# An antibody Fv against an FAD/FMN-containing dehydrogenase

Target, an FAD/FMN-containing dehydrogenase from Pseudomonadota (possibly one domain of it): MKPFAFQLRRALWCAAACVPLWAGAAPLVPGNPMPARVLEDQHGKPVALNASTQMLVFTAEKAPSDFVNQVFKGQSAGVLDRLQAIYIADISAMPSIVTRMFALPKLRELPFPIGLAREAAAVADLPRRPGAATVLTLKDGQVTQVRYAQTEAELRQALGLAP

Starting Fv: VH: QVQLQESGPGLVKPSETLSLTCAVSGYSISSGYGWGWIRQPPGKGLEWIGSIYQGGSTYYNPSLKSRVTISVDTSKNQFSLKLSSVTAADTAVYYCAGSLELGKLFDNWGQGTLVTVSS VL: QSVLTQPPSVSAAPGQKVTISCSGSSSNIFLDIVSWYQQLPGTAPKLLIYDDSKRPSGIPDRFSGSKSGTSATLGITGLQTGDEADYYCGTIDYKAEVVFGGGTKLEIK

Structure prediction before any mutation:
């Protein structure tokens, strides 16, 4: 399903001046360009990661997704727009039937969009740590900072939100 | 008016295969999201055996996976359980159940049928 | 494997309220979506609560569900003698595996 060989085929795609091909399928670090992408949210609407995006919150596990959802539920519905941020969740490990029967109905109750990566390849370049949400700061389509939050408090700090 | 009804032998000999059928009436089996088997040893709690979902994918309790097959016969509006190599530990009431509505896990249940494994 | 833990029994008088807890043995997987089932003596289980806190049609609002972290709670108010039953929590995780709690016997005294 997501074999090691699949990850190797995600090896480096450098802008003309960059040669990170030798690092293989390494996650993005500060200084790397962020490839544009569009995912569908829980309602089938586009979530676009592009050059105007200033922050990306990324989760790939239930516990970080839960506290990210709690933080954003505690804000007004427009919080992502105000932060010029998008929120992406890697749900590719979830069988499609579980997604359709249970996950999507629950996510549709949230008052903010979540870009859903249903294939691991769509987010293979995004950095992650066990137990953490990733917060990427972007400028002009380039990664400038990578932070990891393991709690609501850490996430609020990374996003510049009140405690 | 949806009804699920288990059927099959109530007595099975050790080492043989337990075979049960769940007949679904008042509802097309192909319209449901998922169909499952759950068992309950006498005086004990519920144990999920496995489920079959739209599209034919099957998922089984890891502790039983090597011995379990669940299948659907849409022409008869039925689904079935085969549990191989049974022992006395497999004596239980066997329930079939369906997940007919989004977000609901096992919203419809059969009445259950006792299967005893004994010589 | 992972289990959902419930107290073996609870008891209360008619008209009172009770709560029944359901705790996951793993903090990250098995309480993703919680359901509750009522099993009256000699009968099949019946879905009581789904999606952590929602009631199917026909279930009175004196039954309630909630979830916090790795724990889920079934609340029953205005207890009636007909509420004497076994209560099970259940969950389906993101791998499509289903787990039930050990069950809680509610006695009405």
């Amino acid at each position: 399903m997501k074999p090691f060989a699949f990850q190797l085929r995600r090896a480096l795609w450098c802008a003309a001046a960059c040669v990170p091909l030798w690092a293989g399928a390494a996650p993005l670090v500060p200084g790397n360009p962020m490839p544009a992408r569009v995912l569908e949210d829980q309602h089938g609407k586009p979530v676009a990661l592009n050059a105007s995006t200033q922050m990306l919150v990324f989760t790939a596990e239930k516990a970080p997704s839960d506290f990210v959802n709690q933080v954003f539920k505690g804000q007004s519905a427009g919080v992502l727009d105000r932060l010029q941020a998008i929120y992406i969740a890697d749900i590719s490990a979830m069988p499609s039937i579980v997604t359709r029967m249970f996950a999507l109905p629950k996510l549709r109750e949230l008052p903010f969009p979540i870009g859903l990566a249903r294939e691991a390849a769509a987010v293979a370049d995004l950095p992650r740590r066990p137990g953490a949400a990733t917060v990427l700061t972007l400028k002009d389509g380039q990664v400038t900072q990578v932070r990891y939050a393991q709690t609501e408090a850490e996430l609020r700090q990374a996003l510049g939100l009140a405690p | 008016q949806v009804q699920l009804q288990e059927s099959g032998p109530g007595l099975v000999k050790p080492s043989e295969t337990l075979s049960l059928t769940c007949a679904v009436s008042g509802y097309s089996i192909s319209s449901g999201y998922g169909w499952g088997w759950i068992r309950q040893p006498p005086g004990k709690g519920l144990e999920w055996i496995g489920s079959i979902y739209q599209g034919g994918s099957t998922y089984y309790n890891p502790s039983l996976k090597s011995r379990v097959t669940i299948s659907v016969d849409t022409s008869k509006n039925q689904f079935s359980l085969k549990l191989s190599s049974v022992t006395a530990a497999d004596t239980a009431v066997y329930y079939c159940a369906g997940s007919l509505e989004l977000g609901k896990l096992f919203d419809n249940w059969g009445q259950g049928t006792l299967v005893t494994v004994s010589s | 494997q992972s289990v959902l833990t419930q107290p073996p029994s609870v008891s209360a008088a008619p008209g009172q309220k009770v709560t029944i807890s359901c705790s996951g043995s793993s903090s990250n997987i098995f309480l993703d979506i919680v359901s509750w089932y009522q099993q009256l003596p000699g009968t099949a289980p019946k879905l009581l609560i789904y999606d952590d806190s929602k009631r199917p049609s026909g279930i009175p609002d004196r039954f309630s569900g909630s979830k916090s972290g790795t724990s889920a709670t079934l609340g029953i108010t205005g207890l009636q003698t007909g509420d004497e039953a076994d209560y099970y929590c259940g969950t389906i995780d993101y791998k499509a595996e289903v787990v039930f709690g050990g069950g809680t016997k509610l006695e009405i005294k």

The site centers on a helical stretch of the target where hydrophobic I97, V98, M101 and F102 lie among charged R100, K106 and E109. The A93–P95 loop and K62, on another helix, border it.

Antibody residues are labelled VH or VL and numbered sequentially along each chain; residues without a chain label belong to the target. Each trial mutates the best design so far, called the parent. All structures, and all verdicts on whether binding improves, weakens or holds, are computed rather than measured.

## The M101–F102 patch and its rim

### Trial 1

Problem: VL I92, in CDR-L3, rests against F102. What does VL I92M, with its longer, unbranched side chain, do to binding?

Solution: Predicted affinity falls, and the parent stays. The methionine reaches V98 as well as F102, while VL Y94 loses touch with A93. The extra reach does not pay off, perhaps because compact isoleucine fits the space better and has less flexibility to give up on binding.

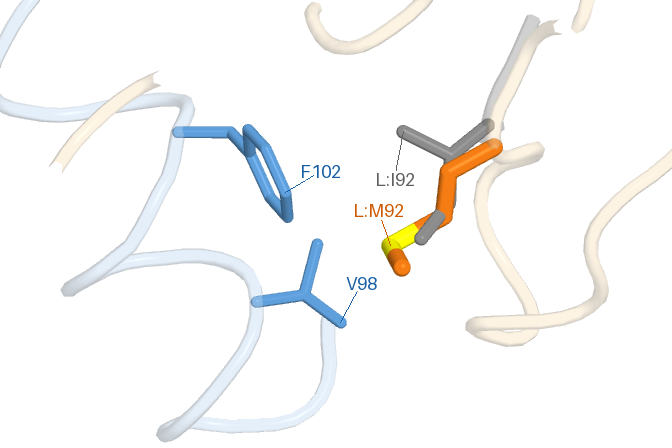
VL I92M beside target V98 and F102, with the old side chain in gray, the new one in orange and target residues in blue. Dashes in these pictures mark polar contacts in a single prediction; some don't hold up in repeat predictions, and the text doesn't count them.

### Trial 2

Problem: VH Y33, in CDR-H1, lies against M101. How does the design respond to VH Y33R?

Solution: The mutation is predicted to be neutral and is not kept. Arginine still meets M101, although the hydrogen bond from VH Q54 to R100 and the contact of VL Y94 with A93 both disappear. The hydrocarbon portion of arginine can probably stand in for the ring here.

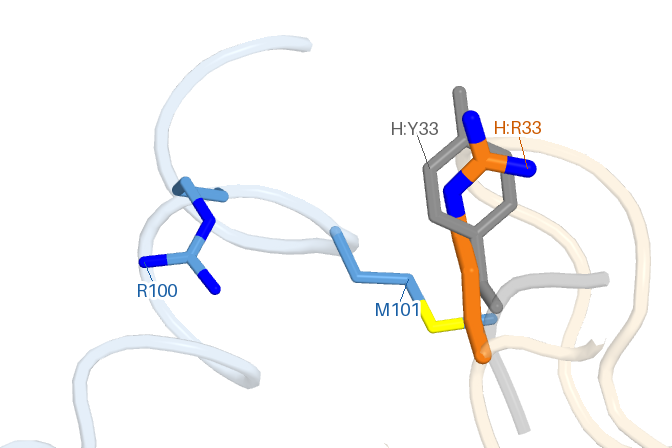
VH Y33R with target R100 and M101.

### Trial 3

Problem: VL I33, in CDR-L1, contacts both F102 and K106. What follows from putting a polar amide there with VL I33Q?

Solution: Predicted affinity holds about level, so the parent is unchanged. Glutamine keeps both contacts and adds a hydrogen bond to the F102 backbone, while VL Y94 again leaves A93. The new bond may only repay the cost of taking an amide out of water.

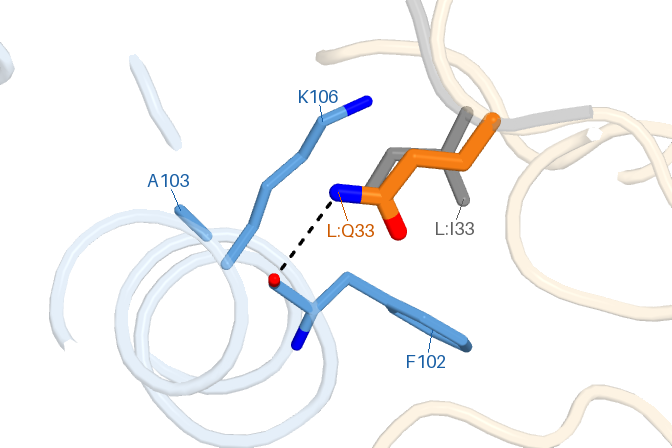
VL I33Q with target F102, A103 and K106.

### Trial 4

Problem: VH Q54, in CDR-H2, forms a hydrogen bond with R100. What is the effect of VH Q54L, whose side chain cannot make one?

Solution: The variant scores about even with the parent and is set aside. Leucine only brushes I97 and R100. Together with trial 2, this suggests that the hydrogen bond contributes little, as is common where water competes for both partners.

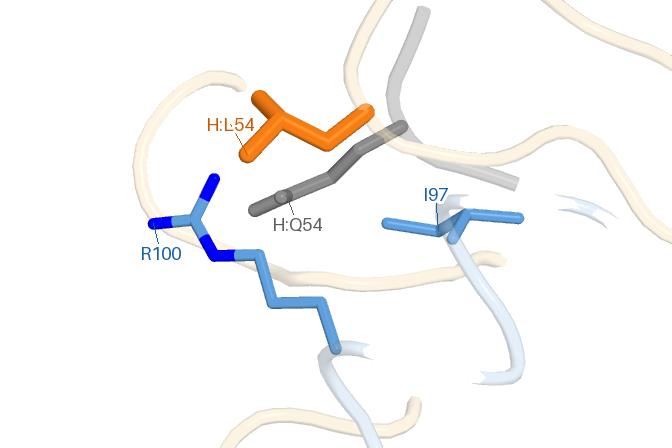
VH Q54L with target I97 and R100.

### Trial 5

Problem: VL I92 sits against the ring of F102. How does VL I92Y, which brings a ring of its own, fare?

Solution: By the model, the variant is far less likely to bind, and it is dropped. It has no reliably predicted binding arrangement, so there are no new contacts to read. Since methionine also does worse here, a plausible explanation is a confined space that a broad, rigid ring overfills.

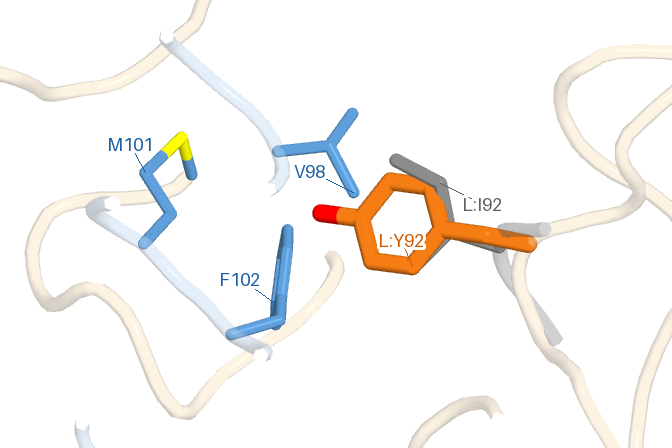
VL I92Y, laid onto the parent's pose, with target V98, M101 and F102.

### Trial 6

Problem: VL I33 touches F102 and K106. What happens with the positively charged side chain of VL I33K?

Solution: The mutation is computed to be strongly unfavorable, and the parent remains. The model cannot place this Fv on the target with confidence. Uncharged glutamine is tolerated, so polarity alone is unlikely to be the trouble. More probably, a positive charge is poorly suited to a spot beside both K106 and a hydrophobic ring.

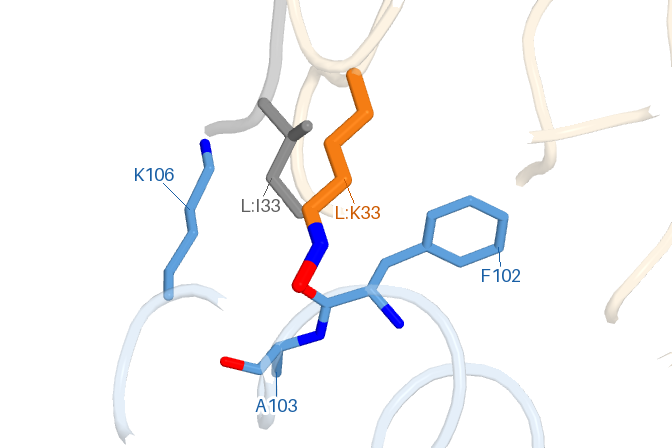
VL I33K with target F102, A103 and K106.

### Trial 7

Problem: VH Y59, in CDR-H2, leans on P95. What does exchanging its ring for an aliphatic side chain, VH Y59L, do?

Solution: The change is predicted to be deleterious and is discarded. Leucine makes no lasting contact with the target. VL A96 picks up P95, but VL Y94 loses A93, and VL D32 comes close to the like-charged D66. Aromatic faces pair well with proline, and leucine is probably too short to take over that role.

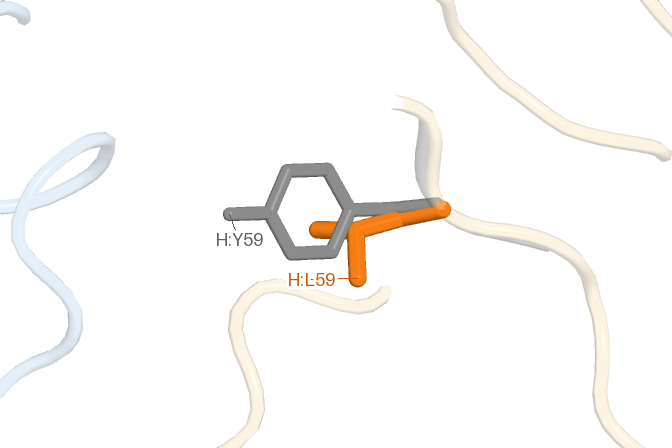
VH Y59L, with the parent laid onto the new pose and no target residue near enough to draw.

## The lysines K106 and K62

### Trial 8

Problem: VL D52, in CDR-L2, forms a salt bridge with K106, as does its neighbor VL D51. What comes of removing one charge with VL D52N?

Solution: Predicted affinity rises, and VL D52N is carried forward in the new parent. The asparagine only grazes K106, so the contacts do not explain the gain. One possibility is that the second bridge is redundant, and that less negative charge suits a loop in which VL D51 already lies near E109.

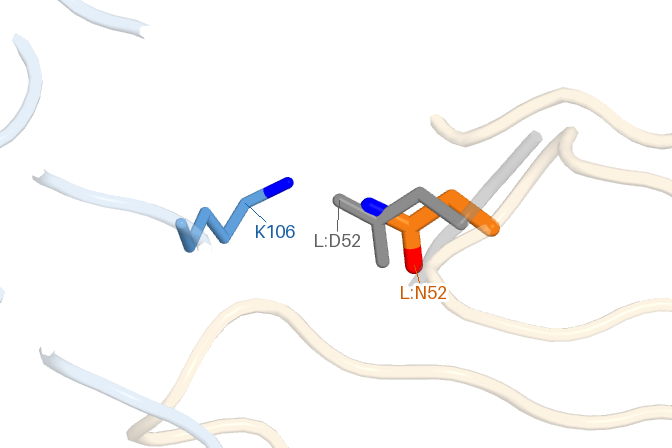
VL D52N with target K106.

### Trial 9

Problem: In this parent, VL D32 of CDR-L1 contacts both K62 and K106. What does the same acid-to-amide swap, VL D32N, do here?

Solution: The variant scores below the parent and is not adopted. Asparagine stays against K62 but loses K106. Since the two side chains are nearly the same shape, the negative charge probably matters between these lysines. The same chemical change can have opposite predicted effects in neighboring loops.

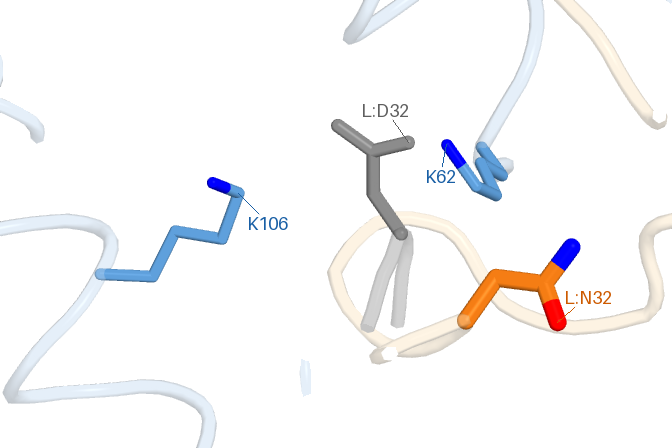
VL D32N with target K62 and K106.

## Side-chain size around F102 and K62

### Trial 10

Problem: VL I92 contacts F102. How does VL I92F, an aromatic replacement without tyrosine's hydroxyl, compare with the parent?

Solution: Predicted affinity falls steeply, and isoleucine stays. As with tyrosine, no dependable bound structure emerges. The hydroxyl is therefore unlikely to be the cause in trial 5. All three replacements fit the idea that this space suits a compact, branched side chain, with flexible methionine easier to accommodate than a ring.

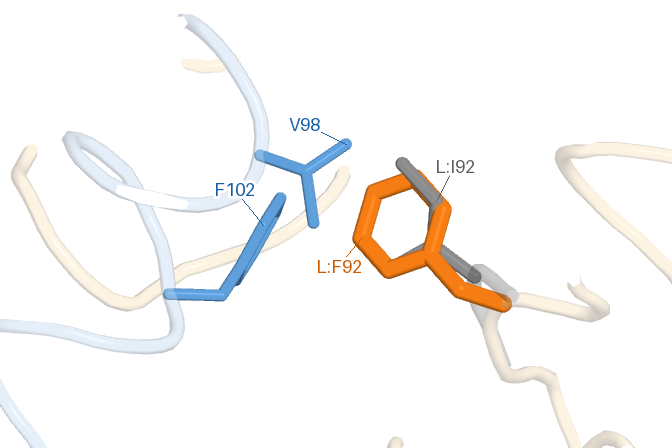
VL I92F, laid onto the parent's pose, with target V98 and F102.

### Trial 11

Problem: VL D32 touches K62 and K106. What is the result of removing its side chain with VL D32G?

Solution: The variant is less likely to bind, by the model, and the parent is retained. Glycine has no persistent target contact, though VL L31 now meets K62. Both replacements of VL D32 remove the charge and both do worse, which supports a role for the acid. Glycine may also loosen the loop.

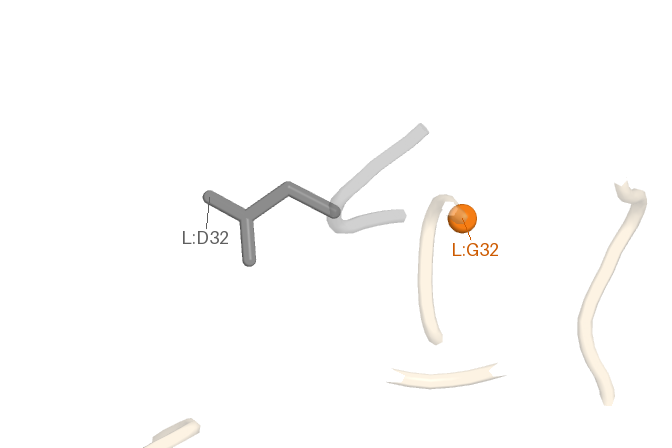
VL D32G, with the parent laid onto the new pose and no target residue near enough to draw.

### Trial 12

Problem: VH G103, in CDR-H3, makes a backbone-to-backbone hydrogen bond with M101. What does adding a large side chain, VH G103F, do?

Solution: The mutation is computed to be unfavorable and is left behind. The backbone bond survives, and the ring contacts F102, P105 and K106. Other contacts shift: VH Y33 gains I97, VH S99 gains M101 and VL Y94 gains M94, while VL K67 moves away from K62. However, VH Y53 loses M101 and VH L105 loses F102. The ring may win its contacts by displacing better packing on the central hydrophobic pair.

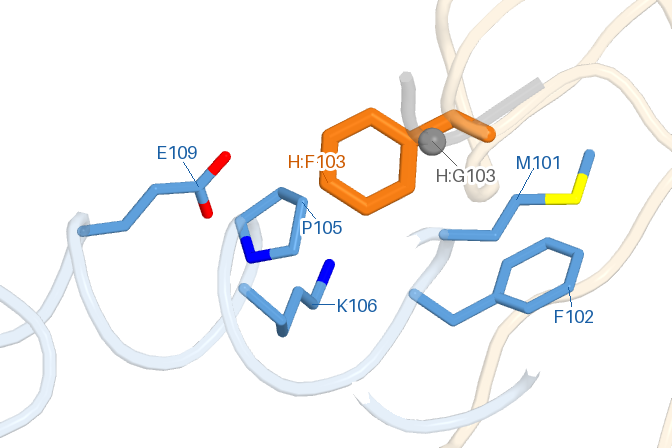
VH G103F with target M101, F102, P105, K106 and E109.

## CDR-L1 and the surface beside A93

### Trial 13

Problem: VL N28, in CDR-L1, has no consistent contact with the target. What happens with the larger, aromatic side chain of VL N28Y?

Solution: Predicted affinity rises sharply, and the new parent carries VL N28Y+D52N. The tyrosine lies against A93 and M94 and forms a hydrogen bond with the A93 backbone. VL S27 gains K62, VL F30 reaches L116, and VL K67 is no longer close to the like-charged K62. Tyrosine offers both a broad nonpolar face and a hydrogen-bonding group, and probably anchors the loop so that its neighbors can engage too.

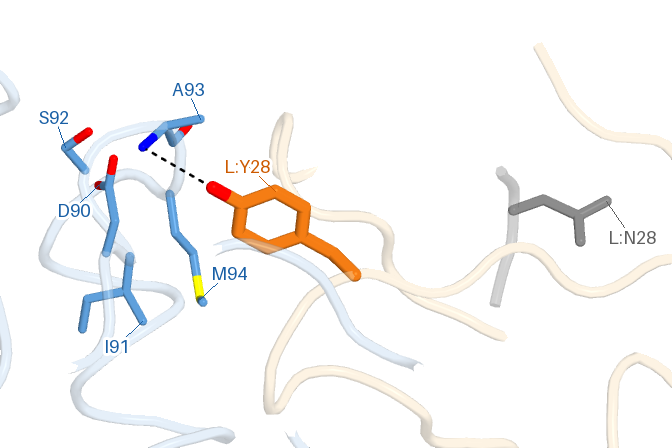
VL N28Y, with the previous parent laid onto the new pose, beside target D90, I91, S92, A93 and M94.

### Trial 14

Problem: In this parent, VL I29 nestles among T59, A60, E61, S65 and I91. How does its isomer fare in VL I29L?

Solution: The change is predicted to be strongly deleterious, and the parent stands. Leucine loses those contacts and merely skims K62, while VL F30 comes away from L116. Size and hydrophobicity hardly change, so shape is the likely cause. Moving the branch one carbon outward may spoil the fit and unseat the neighboring part of the loop.

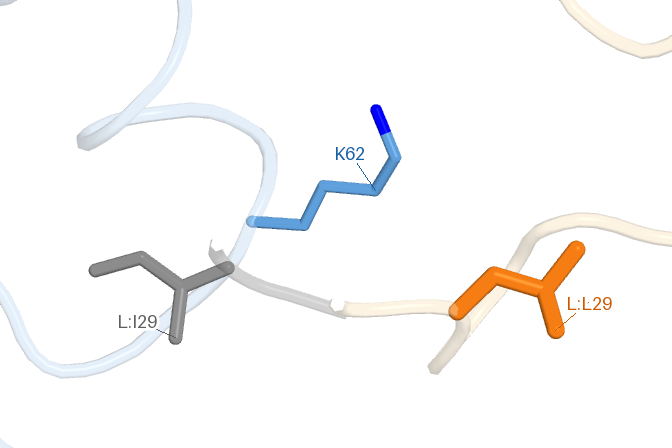
VL I29L, with the parent laid onto the new pose, beside target K62.

## The interface as a whole

The best design is VL N28Y+D52N, with VH unchanged. It scores far above the starting Fv, and its interface is modelled with confidence.

Final Fv: VH: QVQLQESGPGLVKPSETLSLTCAVSGYSISSGYGWGWIRQPPGKGLEWIGSIYQGGSTYYNPSLKSRVTISVDTSKNQFSLKLSSVTAADTAVYYCAGSLELGKLFDNWGQGTLVTVSS VL: QSVLTQPPSVSAAPGQKVTISCSGSSSYIFLDIVSWYQQLPGTAPKLLIYDNSKRPSGIPDRFSGSKSGTSATLGITGLQTGDEADYYCGTIDYKAEVVFGGGTKLEIK

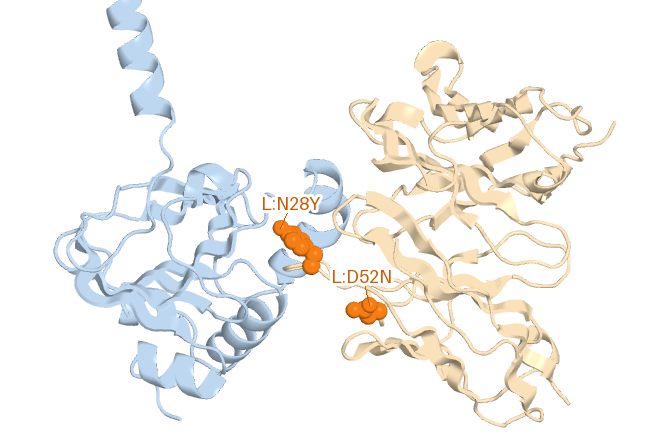
The whole final complex, with the target in pale blue, the Fv in pale orange and the side chains that differ from the start as orange spheres.

The predictions favor a binder that covers the hydrophobic center closely. VH Y33 and VH Y53 lie on M101, whose backbone bonds to VH G103, while VH L105, VL I33 and VL I92 surround F102. The preferred side chains are compact isoleucine at VL 92, glycine at VH 103 and, at the rim, an aromatic ring at VH 59 against P95.

They also favor a well-seated CDR-L1, with tyrosine at VL 28 against A93 and M94 and isoleucine at VL 29. Alongside these, VL F30 sits among A89, I91, L107, I114 and L116, and VL L31 covers M94 and V98, though neither is tested by mutation.

Charge is best placed selectively. The model prefers an acid at VL 32, which forms a salt bridge with K62 in the final design, and a neutral amide at VL 52. The bridges from VL D51 to K106 and from VL K54 to E109 remain, untested. There is some latitude for arginine at VH 33, leucine at VH 54 and glutamine at VL 33.

The predictions argue most strongly against rings at VL 92, lysine at VL 33 and leucine at VL 29. They also disfavor methionine at VL 92, a bulky ring at VH 103, leucine at VH 59 and loss of the acid at VL 32.